The starting design is a nanobody that sits side-on against its target, a leucine-rich repeat protein from Ruminococcus bicirculans, using mainly CDR2 and the neighbouring framework.

Target sequence: MNSIFLYVEKNGEITITGLKEGVSDTSIVIPETIDGMPVVEIGPKAFEFSTITDIKIGKNIKKIGEKAFYMCNKLRSVTWSHKCDVIPVGCFFG

Starting nanobody sequence: QVQLQESGGGLVQAGGSLRLSCAASGSTEPILYMGWYRQAPGKQREFVAISLGGIIIIAGSVKGRFTISRDNAKNTVYLQMNSLEPEDTAVYYCNVLTGGRNYWGQGTQVTVSA

Computed backbone of the complex, before any changes:
């Protein structure tokens, strides 16, 4: 699977840190795994200033970092696949 | 102070539709988001949808069947529920964030019969 994501591995788990240079995709699906490891975090500022319009949050995501979607001025739709009691809306400010 | 008035629940056959409404009054601060959670018997409360400024956040399990909308002039949020399934049976709670605090409605029962 070719990934459009920048990421790091921590203890067998993946943190998304952004989009690769030159990615123009506006409808983004966060994968459940990368390299066989679960994608568990969207890191701080990962999609800061992105032009994305739609994003689906993968089911293994446990944490979304501060300002992950800061200045995502075209973002209109977030599909939430992870079961949670309260949406952490702070990552959408800006 | 902040008061939430919910309406629109009821009993409906599978495949049917319902529209929930929740009007907020009494807030002196801007309303940051309005939305819906639900709780089925024996389960933890789960997220359904919120309207946060120009962003719609929606649970994948109801995407394509449920639509959230908001009338800012009336501080009212709506949940249009189409193609209802028995698994959608729950108490639906209005949720509003304003002044840094979450407010919750009393809940309205939605029951979907087979």
């Amino acid at each position: 699977m070719n990934s459009i994501f920048l990421y790091v591995e921590k203890n067998g788990e993946i943190t998304i840190t952004g989009l690769k240079e030159g990615v123009s995709d506006t409808s983004i699906v966060i994968p459940e795994t990368i390299d066989g490891m679960p994608v568990v975090e969207i890191g701080p500022k990962a999609f800061e200033f992105s032009t994305i319009t739609d994003i689906k949050i993968g089911k293994n995501i446990k944490k979304i970092g501060e300002k992950a979607f800061y200045m995502c001025n075209k973002l209109r739709s977030v599909t939430w696949s992870h079961k949670c009691d309260v949406i952490p809306v702070g990552c959408f400010f800006g | 102070q902040v008061q939430l008035q919910e309406s629109g629940g009821g009993l409906v056959q599978a495949g049917g539709s319902l529209r929930l409404s929740c009007a907020a009054s009494g807030s002196t601060e801007p309303i940051l988001y309005m939305g819906w959670y639900r709780q089925a018997p024996g389960k933890q409360r789960e997220f359904v949808a919120i309207s946060l400024g120009g962003i719609i956040i929606i649970a994948g399990s109801v995407k394509g069947r449920f639509t959230i909308s908001r009338d800012n002039a009336k501080n009212t949020v709506y949940l249009q529920m189409n193609s209802l399934e028995p698994e959608d049976t729950a108490v639906y709670y209005c949720n509003v964030l304003t002044g840094g605090r979450n407010y919750w409605g009393q809940g309205t029962q939605v029951t979907v019969s087979a």

All structures and binding outcomes here are computed predictions, not measurements. Numbering runs sequentially along each chain, without an antibody scheme, and residues belong to the binder unless assigned to the target.

Ile56, Ile58 and Gly60 form backbone hydrogen bonds along the target's Arg76, Val78 and Trp80, much like an added β-strand. Phe47, Ile50, Leu52, Ile55 and Ile57 cover a hydrophobic patch that includes target Leu75, Val78, Trp80, Ile87, Val89 and Phe92. Each mutant is made from, and compared with, the best design so far, called the template.

Mutant 1 changes tyrosine 33 to phenylalanine, glycine 54 to glutamate, threonine 98 to histidine and arginine 101 to valine. Tyr33 rests on target Val89, Gly54 grazes target Leu75 and Arg76, and the other two make no steady contact. Think of this set as a predicted downgrade to binding. Phe33 keeps its contact and Glu54 only brushes target Arg76, so the interface offers no clear explanation.

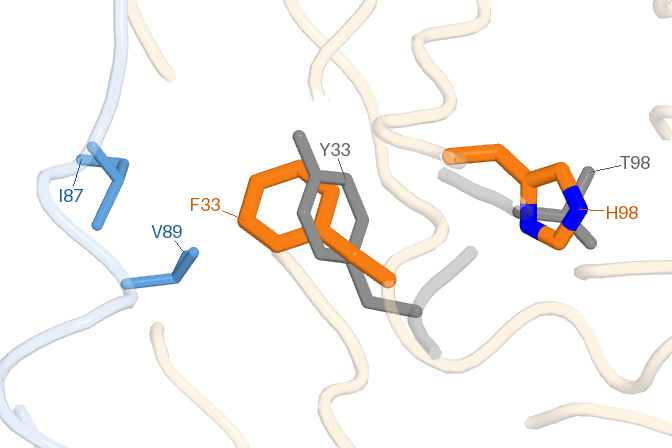
Tyrosine 33 to phenylalanine and threonine 98 to histidine, with old side chains in gray, new ones in orange and target Ile87 and Val89 in blue. Only one of the repeated predictions is pictured each time, with dashes for its possible hydrogen bonds; the text follows the consensus of the predictions, so the two can differ.

Mutant 2 changes isoleucine 57 to arginine and alanine 59 to lysine. Ile57 lies against target Val78, Trp80 and Phe92, while Ala59 skims target Trp80. The pair may render the binder far less potent than the template, according to the prediction. No reliable pose emerges, plausibly because a charge at 57 would be buried among hydrophobic side chains.

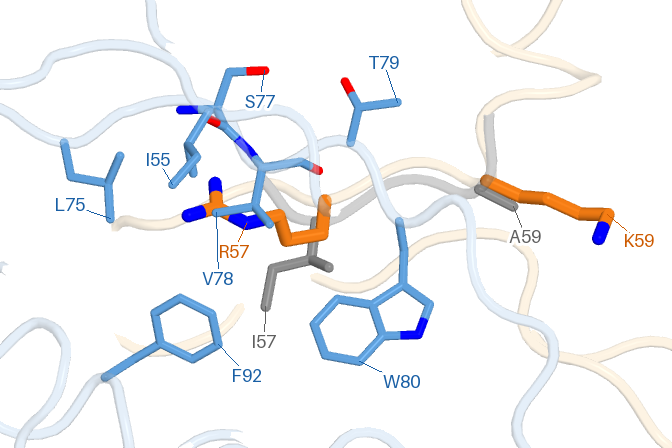
Isoleucine 57 to arginine and alanine 59 to lysine, overlaid on the template's pose near target Val78, Trp80 and Phe92.

Mutant 3 changes isoleucine 55 to asparagine, at a position touching target Leu75 and Phe92. Here, predicted binding gets much worse, and the binder cannot be placed with confidence. Asparagine is similar in size but polar, and its amide probably gives up water without finding a partner on this nonpolar surface.

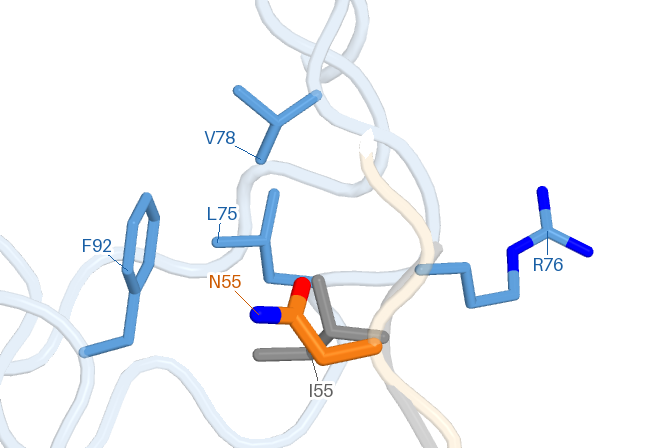
Isoleucine 55 to asparagine, overlaid on the template's pose beside target Leu75 and Phe92.

Mutant 4 changes tyrosine 33 to phenylalanine, next to target Val89, and isoleucine 58 to leucine, where the backbone pairs with target Val78 and Trp80. Applied to this binder, the pair is predicted to be highly detrimental, leaving no dependable pose. Leucine can make the same backbone bonds but favors a strand less than β-branched isoleucine does, which may matter, although neither substitution is tested alone.

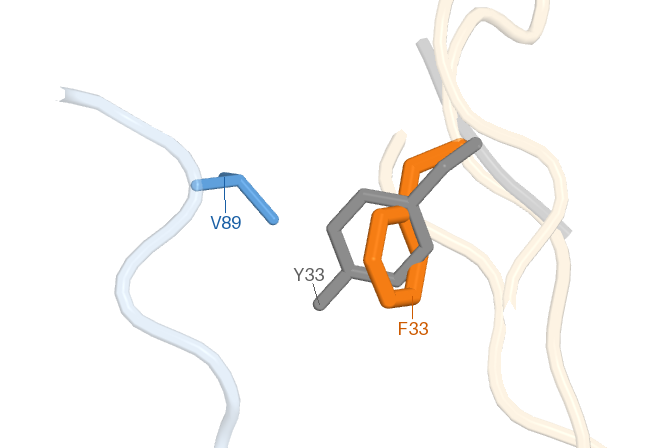
Tyrosine 33 to phenylalanine, overlaid on the template's pose next to target Val89.

Mutant 5 changes leucine 32 to phenylalanine and isoleucine 55 to valine. Leu32 contacts target Phe93, and Ile55 spans target Leu75 and Phe92. Think of these as a large downgrade to predicted binding. The pose becomes uncertain. Valine may be too short for that span, or phenylalanine too bulky at 32.

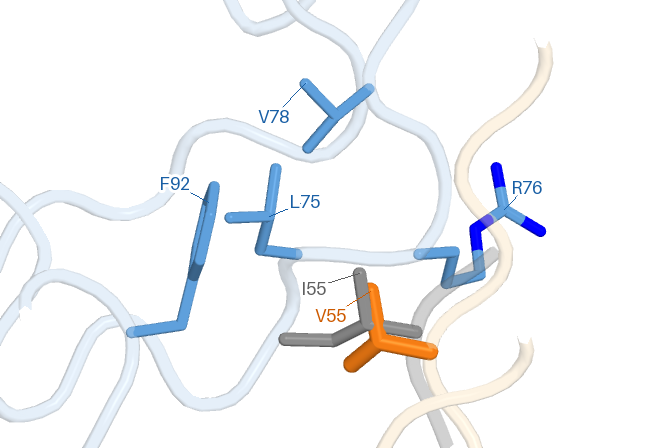
Isoleucine 55 to valine, overlaid on the template's pose near target Leu75 and Phe92.

Mutant 6 changes isoleucine 57 to histidine and isoleucine 58 to alanine, altering both the side chain facing target Val78, Trp80 and Phe92 and its backbone-paired neighbour. These substitutions are expected to leave the binder far less potent. No convincing complex forms. A polar ring probably suits the patch poorly, and alanine may weaken the strand.

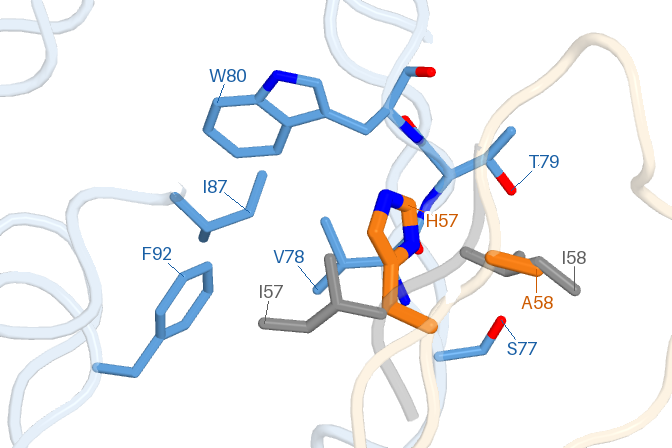
Isoleucine 57 to histidine and isoleucine 58 to alanine, overlaid on the template's pose by target Val78, Thr79, Trp80 and Phe92.

Mutant 7 changes only isoleucine 57 to arginine, again opposite target Val78, Trp80 and Phe92. With this substitution, modelled binding gets much worse and no trustworthy pose is found. Arginine thus suffices for a loss like that of mutant 2, consistent with the cost of burying a charge.

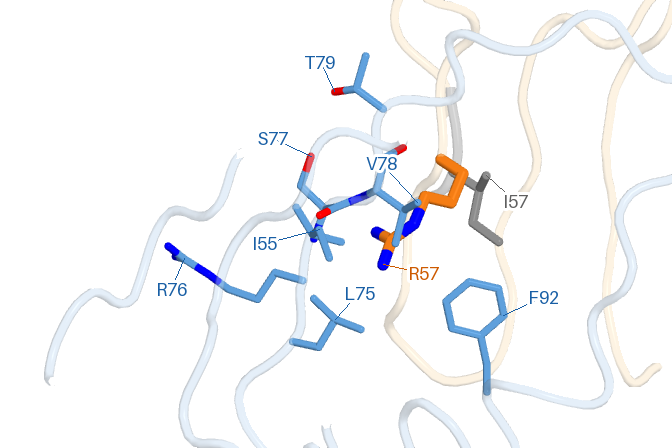
Isoleucine 57 to arginine, overlaid on the template's pose among target Leu75, Val78 and Phe92.

Mutant 8 changes glycine 54 to glutamine, where the template scarcely reaches target Leu75 and Arg76. The substitution is predicted to be beneficial for binding. Gln54 lies along target Arg76 and hydrogen-bonds to it, so a long, neutral, polar side chain appears to make use of surface that glycine leaves free. This mutant becomes the template.

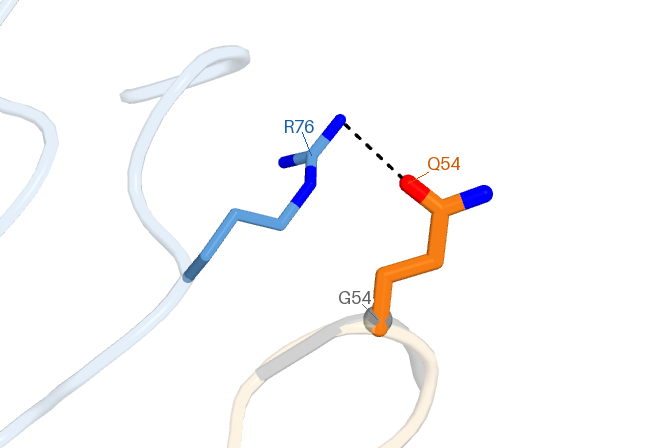
Glycine 54 to glutamine beside target Arg76.

Mutant 9 changes isoleucine 57 to leucine and alanine 59 to tyrosine. Ile57 meets target Val78, Trp80 and Phe92, and Ala59 lightly touches target Thr79 and Trp80. Think of the pair as roughly neutral for predicted binding. Tyr59 reaches target His82 and Lys83, Glu46 forms a salt bridge with that lysine, and Phe47 gains a backbone bond to target Cys84. However, Leu57 loses target Val78 and Phe47 loses target Trp80, so gains and losses may cancel. The template stands.

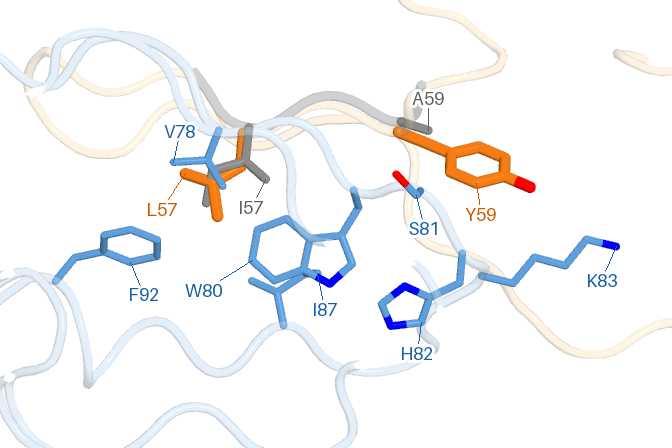
Isoleucine 57 to leucine and alanine 59 to tyrosine, with target Trp80, His82, Lys83 and Phe92.

Mutant 10 changes isoleucine 55 to leucine and isoleucine 57 to leucine, which between them cover target Leu75, Val78, Trp80 and Phe92. In the model, these render the binder less potent than the template. Every contact of the two positions survives, and Leu55 adds target Arg76 and Ser77. The contacts do not explain the decline, though losing two β-branched residues could loosen the strand.

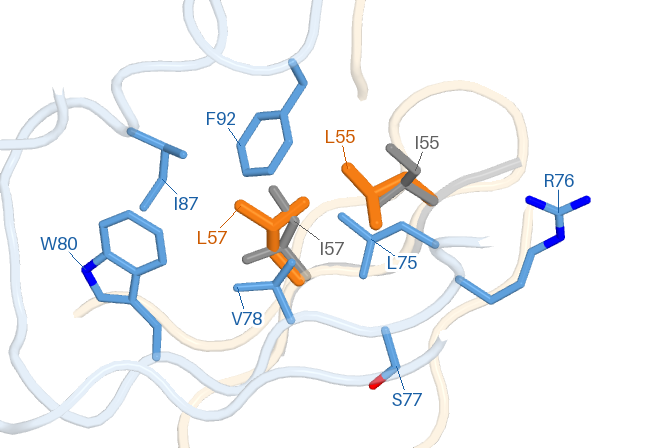
Isoleucine 55 to leucine and isoleucine 57 to leucine, against target Leu75, Val78, Trp80 and Phe92.

Mutant 11 changes leucine 32 to methionine, leucine 52 to tryptophan, isoleucine 56 to glutamine and asparagine 102 to tryptophan. Leu32 touches target Phe93, Leu52 meets target Val89 and Phe92, Ile56 pairs with target Arg76 and Val78, and Asn102 grazes target Val86. For this combination, predicted binding gets much worse, with no settled pose. Crowding by Trp52 or a weaker strand at Gln56 could contribute, but the substitutions cannot be separated.

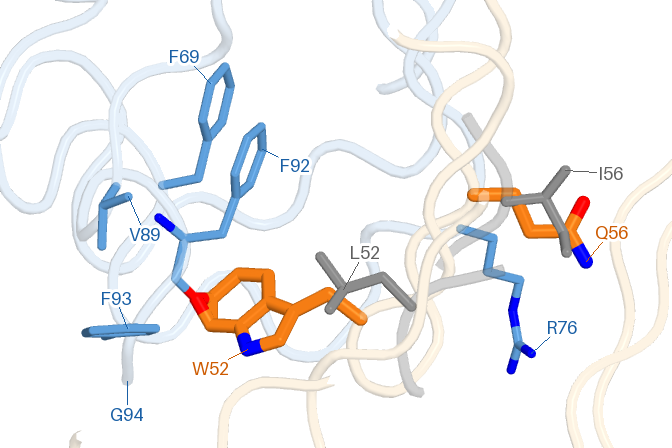
Leucine 52 to tryptophan and isoleucine 56 to glutamine, near target Arg76, Val89, Phe92 and Phe93.

Mutant 12 changes leucine 52 to arginine and isoleucine 57 to valine. Both old residues touch target Phe92, with Leu52 also on target Val89 and Ile57 on target Val78 and Trp80. The pair is predicted to be strongly detrimental. Arg52 contacts only target Phe93 and Val57 only target Val78, while Leu32, Ile50 and Ile55 also lose packing. Adding a charge and shortening a side chain together seem to open the hydrophobic core.

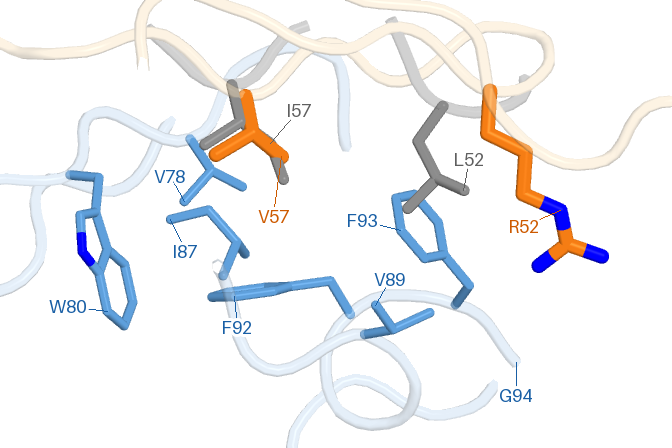
Leucine 52 to arginine and isoleucine 57 to valine, with target Val78, Val89, Phe92 and Phe93.

Mutant 13 changes isoleucine 57 to leucine alone, over target Val78, Trp80 and Phe92. Think of it as a predicted downgrade. Leu57 keeps those partners and adds target Ile87, and Tyr37 gains a hydrogen bond to the backbone of target Asp85, but Leu52 leaves target Val89. The altered branching may disturb neighbouring packing. Comparison with mutant 9 suggests that Tyr59 offsets this cost.

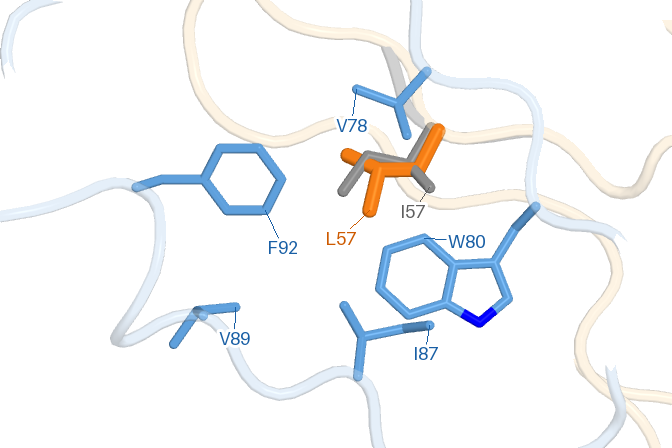
Isoleucine 57 to leucine, surrounded by target Val78, Trp80, Ile87 and Phe92.

Mutant 14 changes leucine 32 to glutamate, isoleucine 55 to leucine, isoleucine 57 to leucine and alanine 59 to tyrosine. Leu32 rests on target Phe93, the isoleucines cover the patch around target Phe92, and Ala59 skims target Thr79 and Trp80. Together these are expected to render the binder more potent. Glu32 hardly touches target Phe93, which Tyr33 now contacts, and Leu55 extends to target Arg76 and Ser77. Tyr59 meets target His82 and Lys83, and the Glu46 salt bridge and Phe47 backbone bond of mutant 9 return, although Phe47 loses target Trp80 and Leu52 loses target Val89. Since the leucines alone fare worse, the gain probably needs Tyr59, Glu32 or both. All four are carried into the new template.

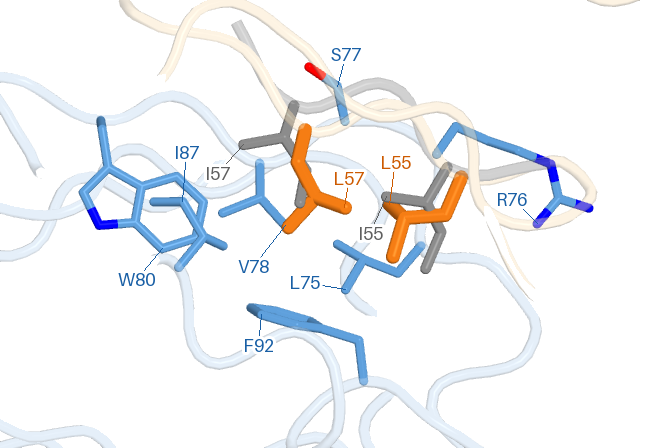
Isoleucine 55 to leucine and isoleucine 57 to leucine, along target Leu75, Arg76, Ser77, Val78 and Phe92.

Mutant 15 changes leucine 55 to isoleucine and leucine 97 to isoleucine. Leu55 covers target Leu75, Arg76, Ser77 and Phe92, and Leu97 brushes target Phe93. With this pair, computed binding gets worse. Ile55 gives up target Arg76 and Ser77, and Ile97 has no steady partner. Phe47 regains target Trp80, but Tyr33 and Leu52 lose target Phe93 and Phe92, respectively. Leucine's reach may suit this template better at either position.

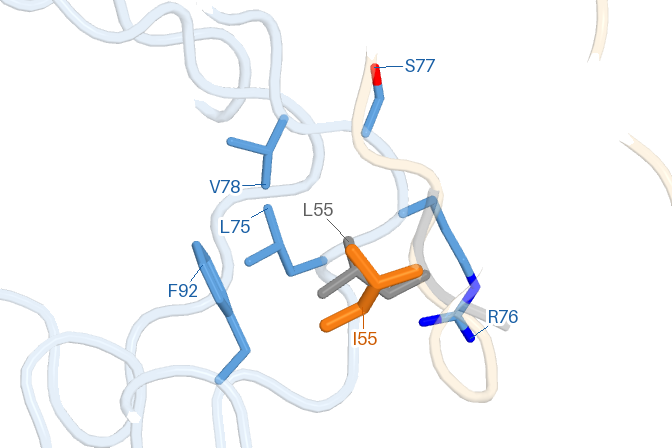
Leucine 55 to isoleucine near target Leu75, Arg76, Ser77 and Phe92.

Mutant 16 changes tyrosine 33 to glutamine, leucine 57 to isoleucine, isoleucine 58 to tyrosine and tyrosine 59 to alanine. Tyr33 covers target Val89 and Phe93, Leu57 sits in the core, Ile58 pairs with the target strand and touches its Thr79, and Tyr59 meets target His82 and Lys83. The set is predicted to be very detrimental, and no credible pose remains. Because Ile57 and Ala59 are accommodated in earlier templates, suspicion falls on Gln33 and Tyr58.

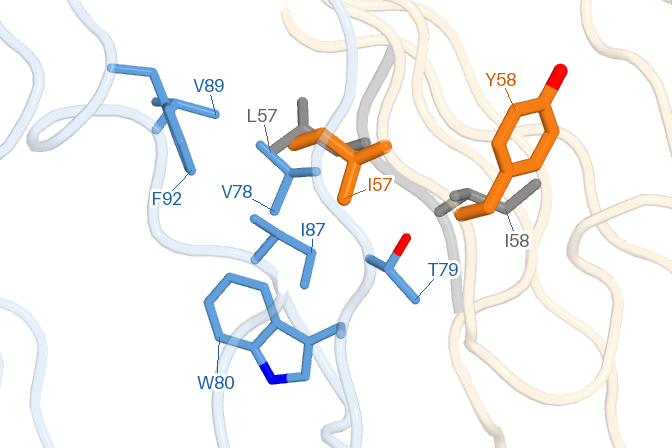
Leucine 57 to isoleucine and isoleucine 58 to tyrosine, by target Val78, Thr79, Trp80 and Phe92.

Mutant 17 changes threonine 28 to isoleucine in CDR1 and asparagine 102 to glutamate in CDR3, neither of which steadily touches the target. Think of these as an upgrade to predicted binding. The new residues also stay clear of the target, while Phe47 regains target Trp80. The effect is presumably indirect, and both substitutions enter the template.

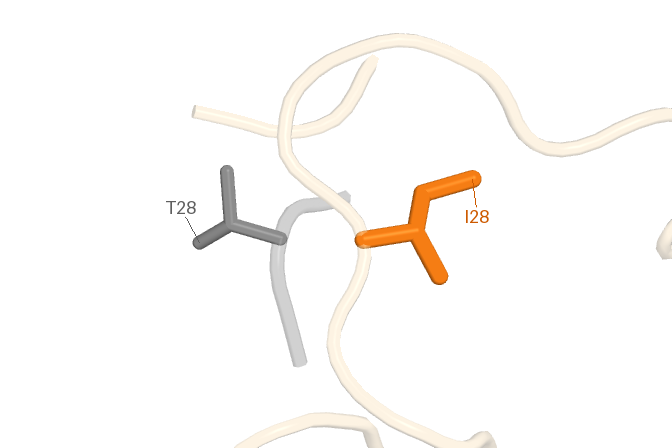
Threonine 28 to isoleucine, with no target residue near enough to show.

Mutant 18 changes leucine 52 to isoleucine and leucine 55 to valine. Leu52 contacts target Phe92 and Phe93, and Leu55 contacts target Leu75, Arg76, Ser77 and Phe92. The prediction is that these leave the binder less potent. Ile52 keeps both partners, but Val55 retains only target Leu75, and Leu57 loses a contact with target Val89. The shorter side chain at 55 is the likelier cause.

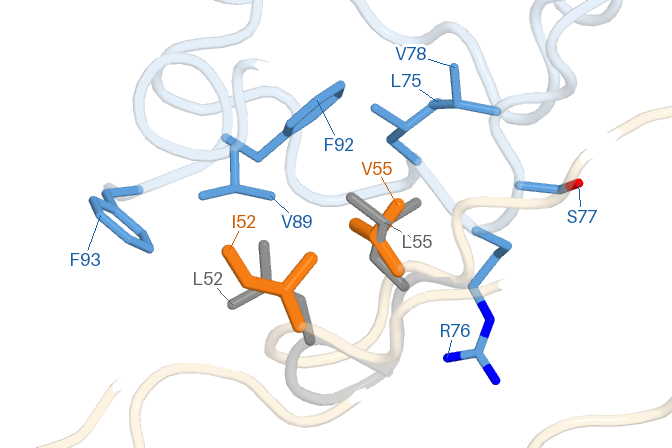
Leucine 52 to isoleucine and leucine 55 to valine, with target Leu75, Val89, Phe92 and Phe93.

Mutant 19 changes threonine 98 to leucine, at a CDR3 position without steady target contact. Here, predicted binding gets much worse. Leu98 does not engage the target either, and Ile50 loses target Val89. That small change hardly accounts for so large a drop, which may instead reflect an altered CDR3 conformation.

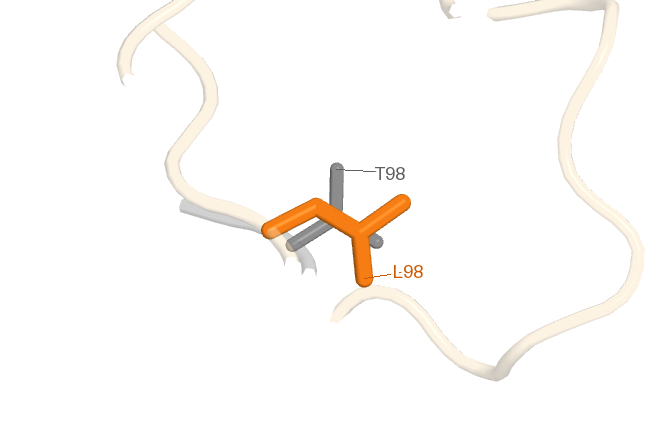
Threonine 98 to leucine, with no target residue close enough to draw.

The best design overall is mutant 17, which has a confidently modelled interface and is predicted to bind far better than the start. It carries Ile28, Glu32, Gln54, Leu55, Leu57, Tyr59 and Glu102.

Final sequence: QVQLQESGGGLVQAGGSLRLSCAASGSIEPIEYMGWYRQAPGKQREFVAISLGQLILIYGSVKGRFTISRDNAKNTVYLQMNSLEPEDTAVYYCNVLTGGREYWGQGTQVTVSA

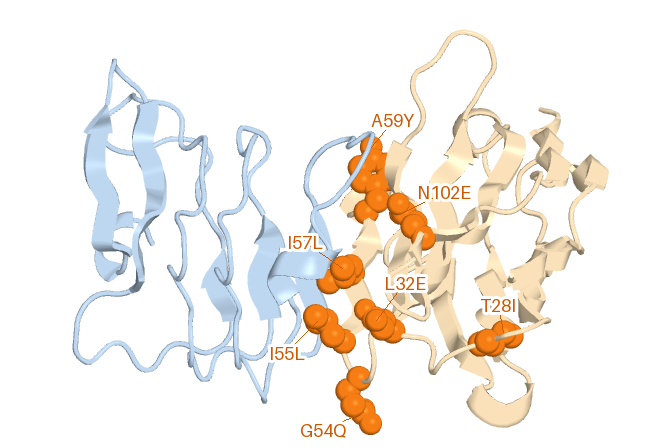
The final complex, with the target in pale blue, the binder in pale orange and side chains that differ from the start as orange spheres.

The predictions favor a binder that pairs with the target's strand through the backbones of residues 56, 58 and 60, with isoleucine retained at 56 and 58. Beside this strand, they favor medium-sized aliphatic side chains at 50, 52, 55 and 57 over target Leu75, Val78, Ile87, Val89 and Phe92, flanked by the rings of Tyr33 and Phe47. Leucine at 55 and 57 is favored only in combination with other substitutions. At the rim, the preferred residues are glutamine at 54 against target Arg76, and tyrosine at 59 with glutamate at 46 around target Lys83. The predictions disfavor polar or charged residues at 55 and 57, as well as combinations that put valine at either position or arginine or tryptophan at 52. Threonine 98 is also best kept, even though it makes no steady contact with the target.